# A minibinder against a hemerythrin-like domain

The target is a hemerythrin-like domain-containing protein from Pseudomonadota.

Target sequence: MPSLQWSETLANGLAQMDDTHREFVDLYNRVAEANAEDFLAAYDAFVTHTEAHFTLENRWMEAVDFPGCHRAEHERVLVVLHDIRKRVLSGDLFFAKRLVEELPAWFDNHVNGMDAALAFHLNSVGYDVDAGGFGAHHDPAVVKPVACS

Starting binder sequence: MLTFEEDRRRHEELADQRVDRAVARGLEADDAREGFKIFIGMMKLFSGSDNVLAEFTQEDLERLVDYFDRQQKKKLRRKRQ

Predicted structure:
């Protein structure tokens, strides 16, 4: 059964970010429910979406000079996903099944920690994610970026 | 705090240090290296700690080595069938 459910406690108040996170939940559950025959296709769809998801957020972070620890976490996830894919191609699902067990807690922490901080900062500096730029209410001197821990 | 590339390099060095034990048990060196690299990367992600290296125990190493040994034996049995 699916081990990750969308909840409004995951919403950060940026529609584009929240929609992408709903899609993450749906694709994760397809991986978790896939039989052996369908697993690689479900896994690849999940990885492709995750790459696009992180590319989008990384563009926002670059535009506002956000601290680099969030992007570093994205890179660590992608390295792990790609290394596990090599094992899946060889017929070994051991690491992929372990990943499926661990991702829900990671996702909850990431969304409610790092992504929430990003969403708050984007709103505070007036960055318009739909337009890809700063809006008329922008004040670059008003809000300081969140420091990495 | 380590940059991504510094962190990745440390993980690869740890994997290399552990490979000799796995090879001594008959595992292919490349499989062992890749498996340790993945294992360490997952511990880093899911522990949320820069101290993953200090938390990597001898027991964790033995469990990973036993896993790869079982996979290699299953692969050899399938070839015979």
């Amino acid at each position: 059964m699916p081990s990750l459910q969308w909840s409004e406690t995951l919403a950060n108040g940026l529609a584009q970010m929240d929609d992408t996170h709903r899609e993450f939940v749906d694709l994760y559950n397809r991986v978790a429910e896939a039989n052996a025959e369908d697993f690689l296709a479900a896994y690849d769809a999940f990885v492709t979406h995750t790459e696009a998801h992180f590319t989008l957020e990384n563009r926002w972070m670059e535009a506002v000079d956000f601290p680099g620890c969030h992007r570093a976490e994205h890179e660590r996830v992608l390295v792990v996903l790609h290394d596990i894919r090599k094992r899946v191609l060889s017929g070994d699902l051991f690491f992929a099944k372990r990943l499926v067990e661990e991702l829900p807690a990671w996702f909850d922490n990431h969304v409610n920690g790092m992504d929430a901080a990003l969403a708050f900062h984007l709103n505070s500096v007036g960055y318009d994610v739909d337009a890809g730029g700063f809006g008329a209410h922008h004040d670059p001197a008003v809000v300081k970026p969140v420091a990495c821990s | 705090m380590l940059t991504f590339e510094e962190d990745r390099r440390r993980h690869e060095e740890l994997a290399d240090q552990r490979v000799d034990r796995a090879v001594a048990r008959g595992l292919e060196a490349d499989d062992a290296r890749e498996g340790f690299k993945i294992f360490i990367g997952m511990m880093k992600l899911f522990s949320g700690s820069d101290n993953v290296l200090a938390e990597f125990t001898q027991e964790d190493l033995e469990r990973l080595v036993d896993y790869f040994d079982r996979q290699q034996k299953k692969k050899l049995r399938r070839k015979r069938q």

All structures and binding outcomes here are computed predictions, not experimental measurements.

## The middle of helix 2 and its neighbours

The first variant pairs G35L with L45D in the binder's helix 2, and is predicted to have lower affinity than the starting design. Originally, G35 only grazes target F95, while L45 rests against target R76, V77 and V80. The variant cannot be placed reliably on the target. Burying a carboxylate beside two valines is a plausible cost, but L35 may also contribute. The start remains the reference, the best design so far and the parent of the next variant.

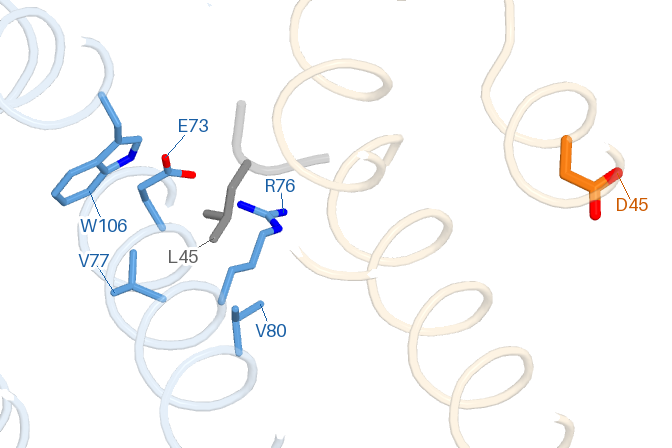
L45D laid onto the earlier design's pose, with the old side chain gray, the new one orange, and target residues including R76, V77 and V80 blue. In every panel, a dashed line is a polar contact in that particular model; a bond that most other predictions lack is treated as absent in the text.

F4V with M42E likely disfavors complex formation, according to the prediction. In the reference, F4 of helix 1 lies across target E75, R76 and V79, and M42 of helix 2 meets target R98 and L99. No dependable arrangement emerges for the variant. Valine offers less surface than phenylalanine, and glutamate brings charge to a nonpolar contact, so either could be responsible. Neither is kept.

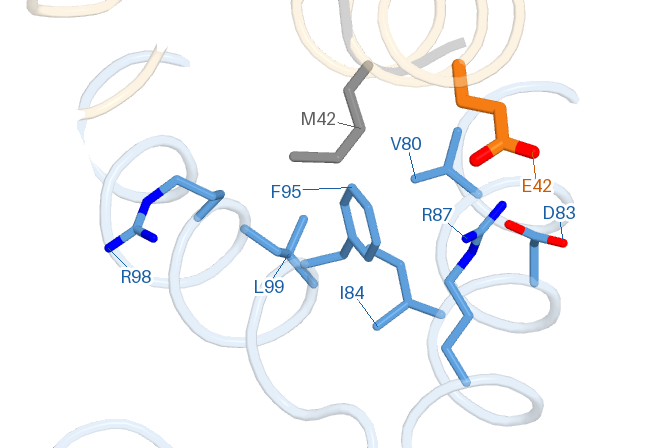
M42E among target residues including I84, F95, R98 and L99.

F39Y appears inconsequential for predicted binding. On helix 2, the tyrosine settles against target F95, which the phenylalanine only brushes, and binder M42 also reaches that ring. The added contact brings no evident advantage, and the reference stands.

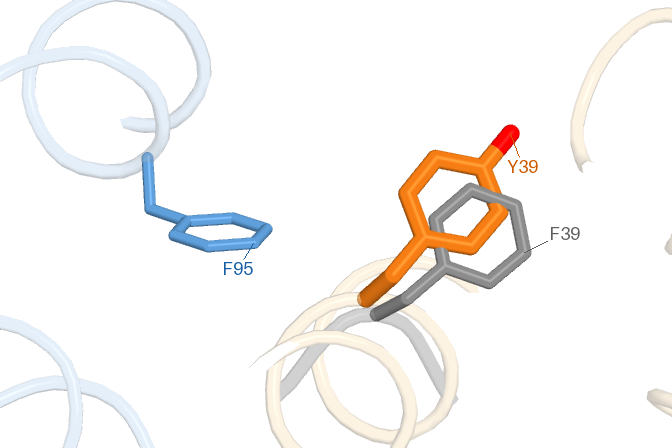
F39Y beside target F95.

For K37F with I38M, both in helix 2, the computed call is that binding is down. K37 has only a glancing contact with target D83, whereas I38 nestles among target D83, I84, R87 and F95. The variant's position on the target is uncertain. Flexible methionine may fill this site less well than branched isoleucine, though that cannot be separated from the effect of F37. Both replacements are dropped.

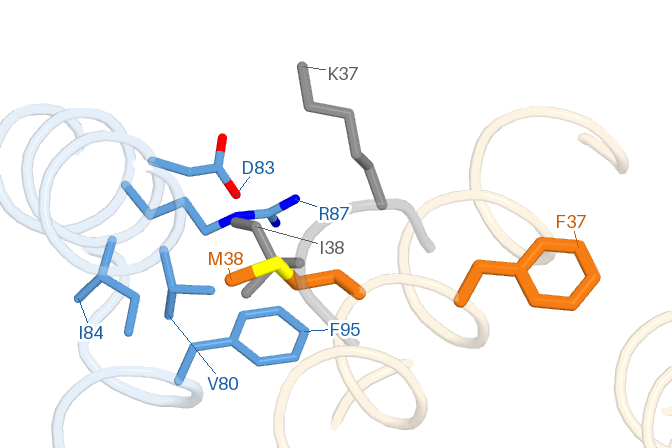
I38M and K37F with target V80, D83, I84, R87 and F95.

If M42R goes ahead, the reference is expected to remain the better binder. The methionine's contacts with target R98 and L99 give way to a complex too uncertain to interpret. Arginine would put a positive charge near target R98 and a polar group against a leucine. Together with the glutamate variant, this suggests that binder position 42 suits an uncharged, hydrophobic side chain.

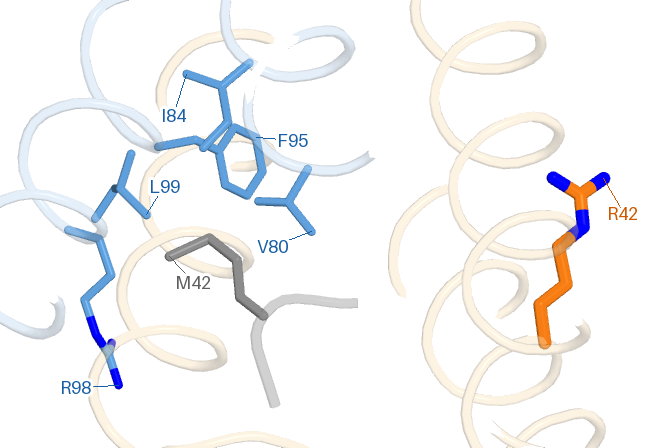
M42R laid onto the earlier design's pose, near target V80, I84, F95, R98 and L99.

## Around target R76 and the edges of the interface

The variant combining K44H and F68L is predicted to enhance affinity. On helix 2, H44 lies against target R76, which the lysine hardly reaches; a mostly neutral ring may be an easier neighbour for arginine than another cation. On helix 3, F68 gives up its contact with target F95, and L68 merely skims target R87. Binder M1 and M42 also gain contacts with target C148 and F95, respectively. This comparison cannot divide the credit, and both replacements enter the new reference.

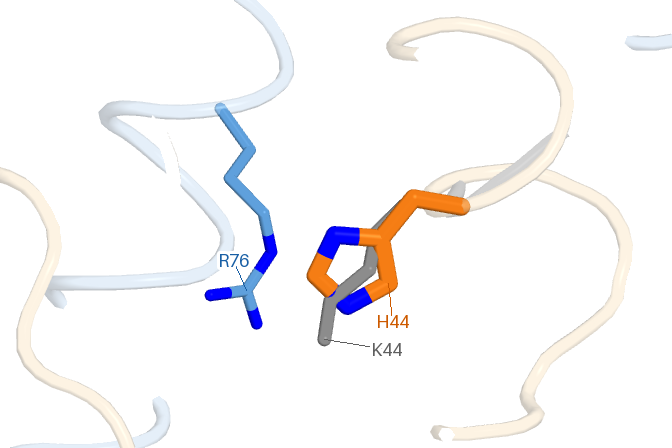
K44H beside target R76.

M1G likely leaves complex formation unaffected in the model. M1, in the loop at the binder's N terminus, touches target C148, while glycine makes only a faint contact with target S149. This meeting of chain ends seems to contribute little, and the reference keeps M1.

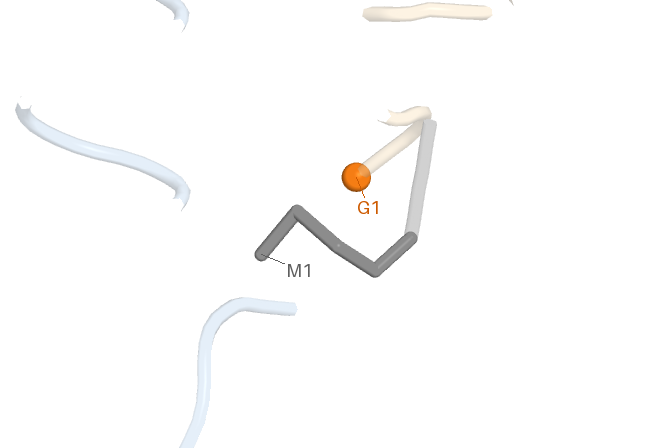
M1G with the old binder laid onto the new pose and no target residue close enough to be drawn.

F4S with L45K appears severely detrimental to predicted binding. In the reference, F4 covers target E75 and V79, and L45 sits against target V77 and W106. The variant has no trustworthy placement. Serine removes an aromatic surface and lysine brings charge to a hydrophobic patch, so the pair probably weakens the hold of helices 1 and 2, in unknown proportions. Neither is carried forward.

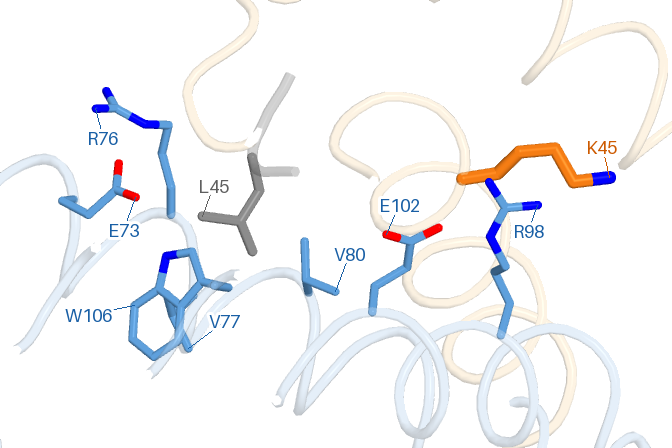
L45K laid onto the earlier design's pose, among target residues including R76, V77, V80 and W106.

The call for G41V is that predicted binding is flat. Glycine in helix 2 scarcely meets target V80, whereas valine contacts both it and target R76. Binder H11, M42 and L45 gain contacts with target R76, V80 and E73, respectively, while binder F4 loses target V79. There seems to be room for valine but no net benefit, so G41 stays.

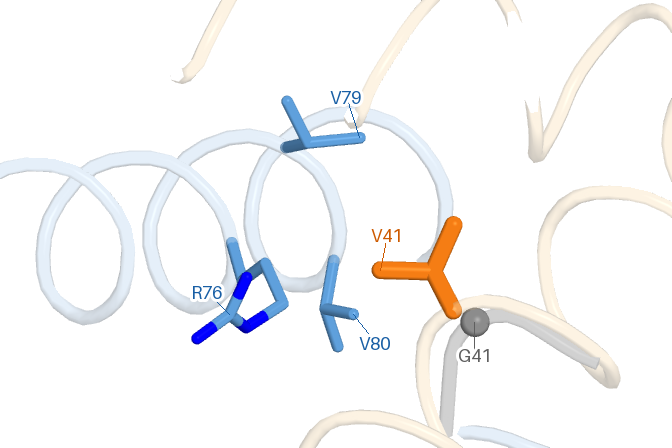
G41V near target R76, V79 and V80.

## Helix 2 opposite target R87 and D92

If G35Y goes ahead, the reference is predicted to be outperformed. Where glycine offers almost nothing to target F95, tyrosine lies against target R87, D92 and F95 and forms hydrogen bonds to R87 and D92. Its ring and hydroxyl plausibly suit a site where nonpolar and charged surfaces meet. Binder M42 also gains contact with target V80. This variant becomes the reference.

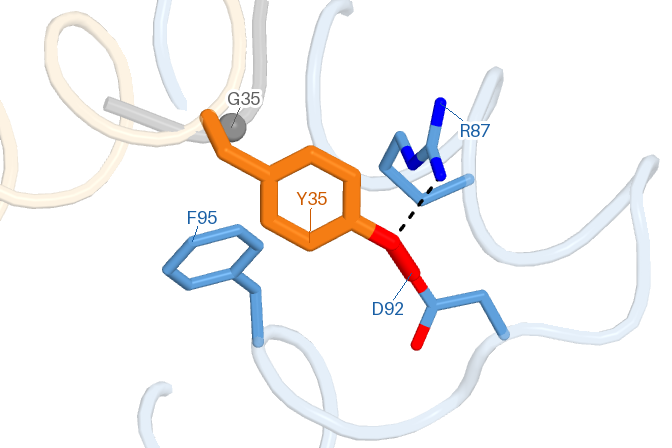
G35Y with target R87, D92 and F95.

E34W is predicted to be a strongly affinity-reducing replacement. Binder E34 forms a salt bridge with target R87 in the reference, and the tryptophan variant yields no reliable bound structure. Losing the charge pair and crowding the neighbouring binder Y35 are both possible causes. E34 is retained.

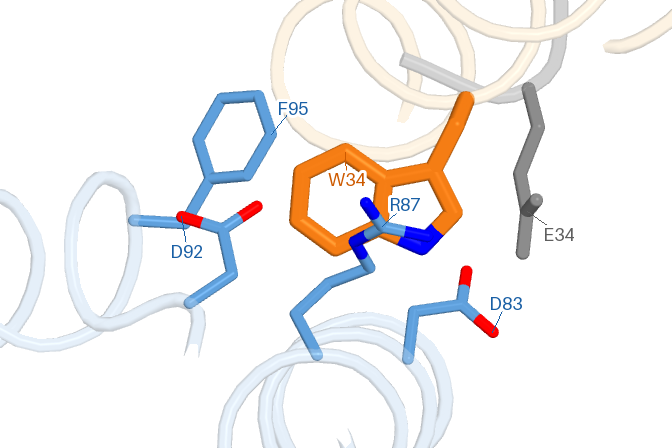
E34W laid onto the earlier design's pose, near target D83, R87, D92 and F95.

Y35D likely disfavors complex formation, and by a large computed margin. Aspartate forms a salt bridge with target R87 and still touches target F95, but loses the tyrosine's hydrogen bonds and its packing against target R87 and D92. The charge pair apparently cannot repay that loss, perhaps partly because target D92 is also acidic. The reference keeps Y35.

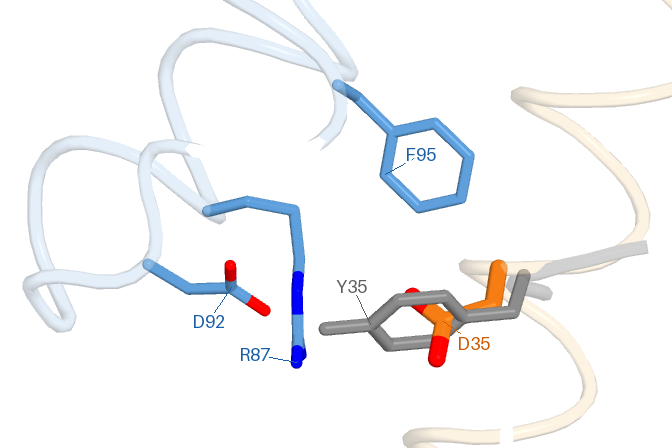
Y35D with target R87, D92 and F95.

## Helices 2 and 3 around the target's G91–D92 loop

Y67E appears highly beneficial to predicted binding. On helix 3, Y67 hydrogen-bonds to target D92 and leans on target F94. Glutamate keeps the F94 contact but places a like charge near D92, which does not explain a gain. The benefit may lie farther along the helix: binder Q71 now meets target D92 and hydrogen-bonds to it, and binder K74 bonds to the backbone of target G91. Binder Y35 meanwhile loses its hydrogen bond to target R87. Y67E joins the reference.

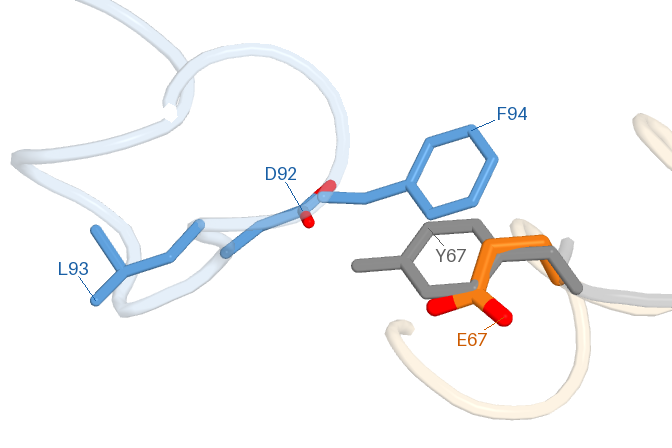
Y67E near target D92, L93 and F94.

For Y35G with K75F, the computed call is that binding is sharply down. Glycine surrenders the tyrosine's hydrogen bond to target D92 and nearly all its packing against target R87 and F95. On helix 3, K75 has no lasting target contact, and F75 only grazes target S90. Among other shifts, binder Q71 loses its hydrogen bond to target D92, while binder E34 pairs with target R87. The lost ring is the more obvious suspect, but this variant does not isolate it. The reference is unchanged.

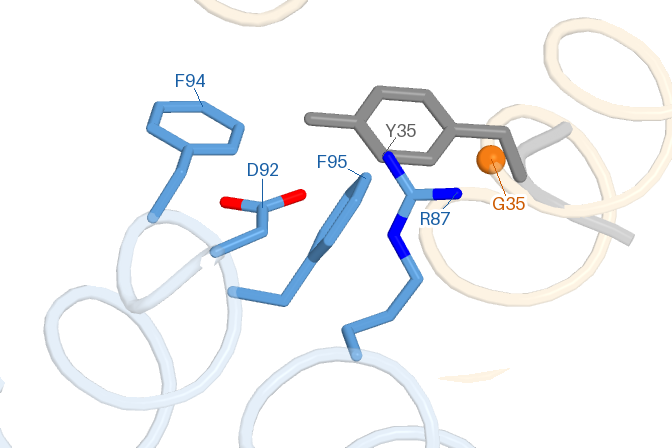
Y35G from the double replacement, with target R87, D92, F94 and F95.

If Y35G goes ahead alone, the reference is still expected to be the better binder. Along with the tyrosine's own contacts, binder F39 loses target F95, and binder Q71 and K74 lose their hydrogen bonds to the target loop. New contacts from binder E34 to target R87 and binder L68 to target F95 do not appear to compensate. Y35 may therefore support its neighbours as well, and it stays. The milder loss here suggests that K75F adds a cost in the preceding variant.

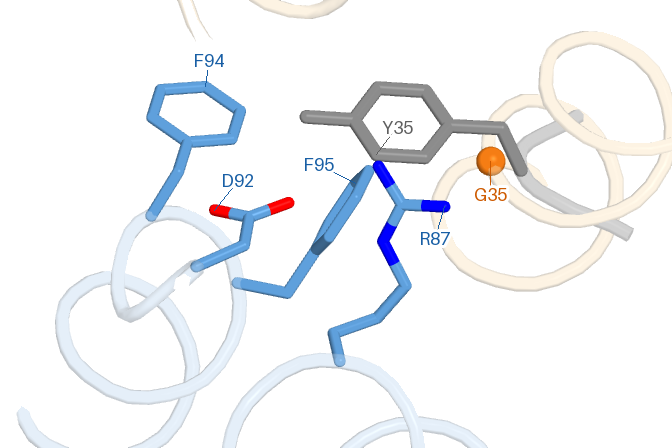
Y35G alone, with target R87, D92, F94 and F95.

L68F, which restores the starting residue, is predicted to reduce affinity greatly. Both side chains make only marginal contact with target R87, so their direct contacts do not explain the result. Binder L45 gains target V80, while binder K74 loses its bond to the backbone of target G91, hinting that the larger ring alters how helix 3 sits. L68 is kept, and in this background it matters in its own right.

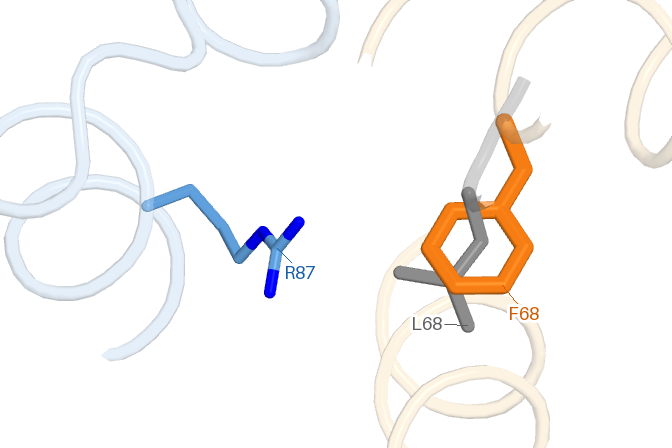
L68F near target R87.

D31M likely disfavors formation of the modelled complex. D31, early in helix 2, forms a salt bridge with target R87, which methionine only brushes. Binder E34 takes up a bridge to that arginine, and binder Y35 and L64 gain contact with target F94. These seem to be incomplete substitutes for the original charge pair, and D31 remains.

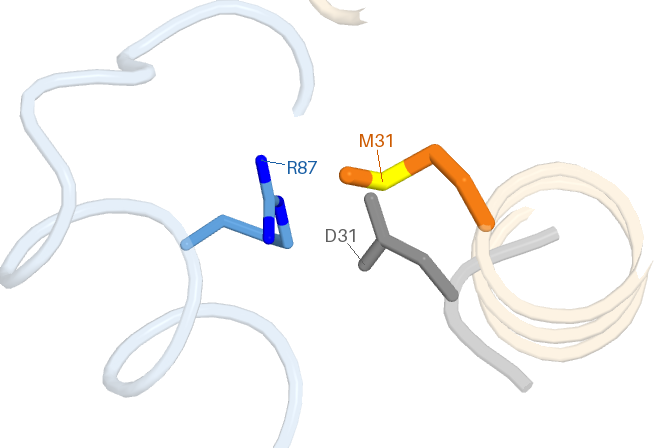
D31M beside target R87.

L64I appears detrimental to predicted binding. On helix 3, leucine rests against target F95, while isoleucine reaches both target F94 and F95, and binder Y35 gains contacts with target D92 and F94. The broader contact does not account for the decline. Isoleucine branches next to the backbone and may fit this helix less comfortably. The reference retains L64.

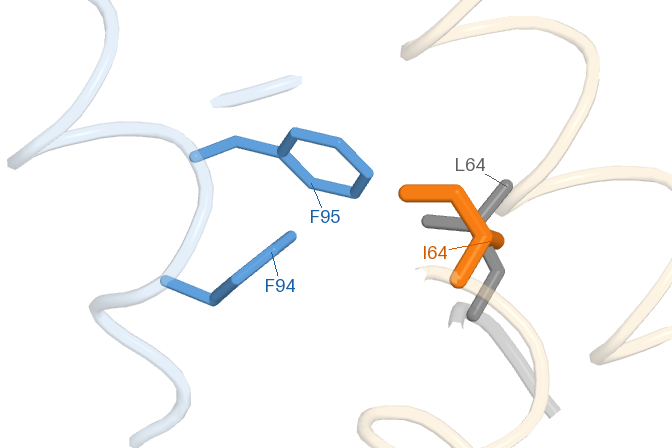
L64I with target F94 and F95.

## The interface as a whole

The best design overall carries G35Y, K44H, Y67E and F68L. Its complex is modelled with confidence, and it is predicted to bind far better than the start.

Final binder sequence: MLTFEEDRRRHEELADQRVDRAVARGLEADDAREYFKIFIGMMHLFSGSDNVLAEFTQEDLERLVDELDRQQKKKLRRKRQ

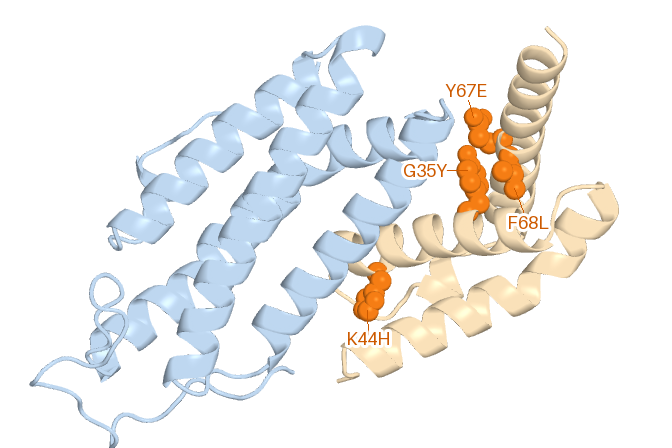
The whole final complex, with the target pale blue, the binder pale orange and side chains that differ from the start as orange spheres.

The predictions favor a hydrophobic face on binder helix 2, with I38, M42, L45 and F46 covering a target surface that includes V77, I84, F95, L99 and W106. The evidence is most direct for M42; I38 and L45 change only in paired replacements, and F46 is untested. Beside this face, binder F4, D7 and H44 surround target R76 with rings and an acid, although their separate contributions are unresolved.

Near target R87 and D92, the predictions favor acids at binder positions 31 and 34 and tyrosine at 35, which supplies both packing and hydrogen bonding. On helix 3 they favor leucines at 64 and 68 and glutamate at 67, a combination in which binder Q71 and K74 hydrogen-bond to the target loop.

They argue against charge at binder position 42 and probably 45, tryptophan at 34, glycine or aspartate at 35, isoleucine at 64 and phenylalanine at 68. Extra contact alone is a poor guide, since adding it at binder position 39 or 41 leaves predicted binding about the same.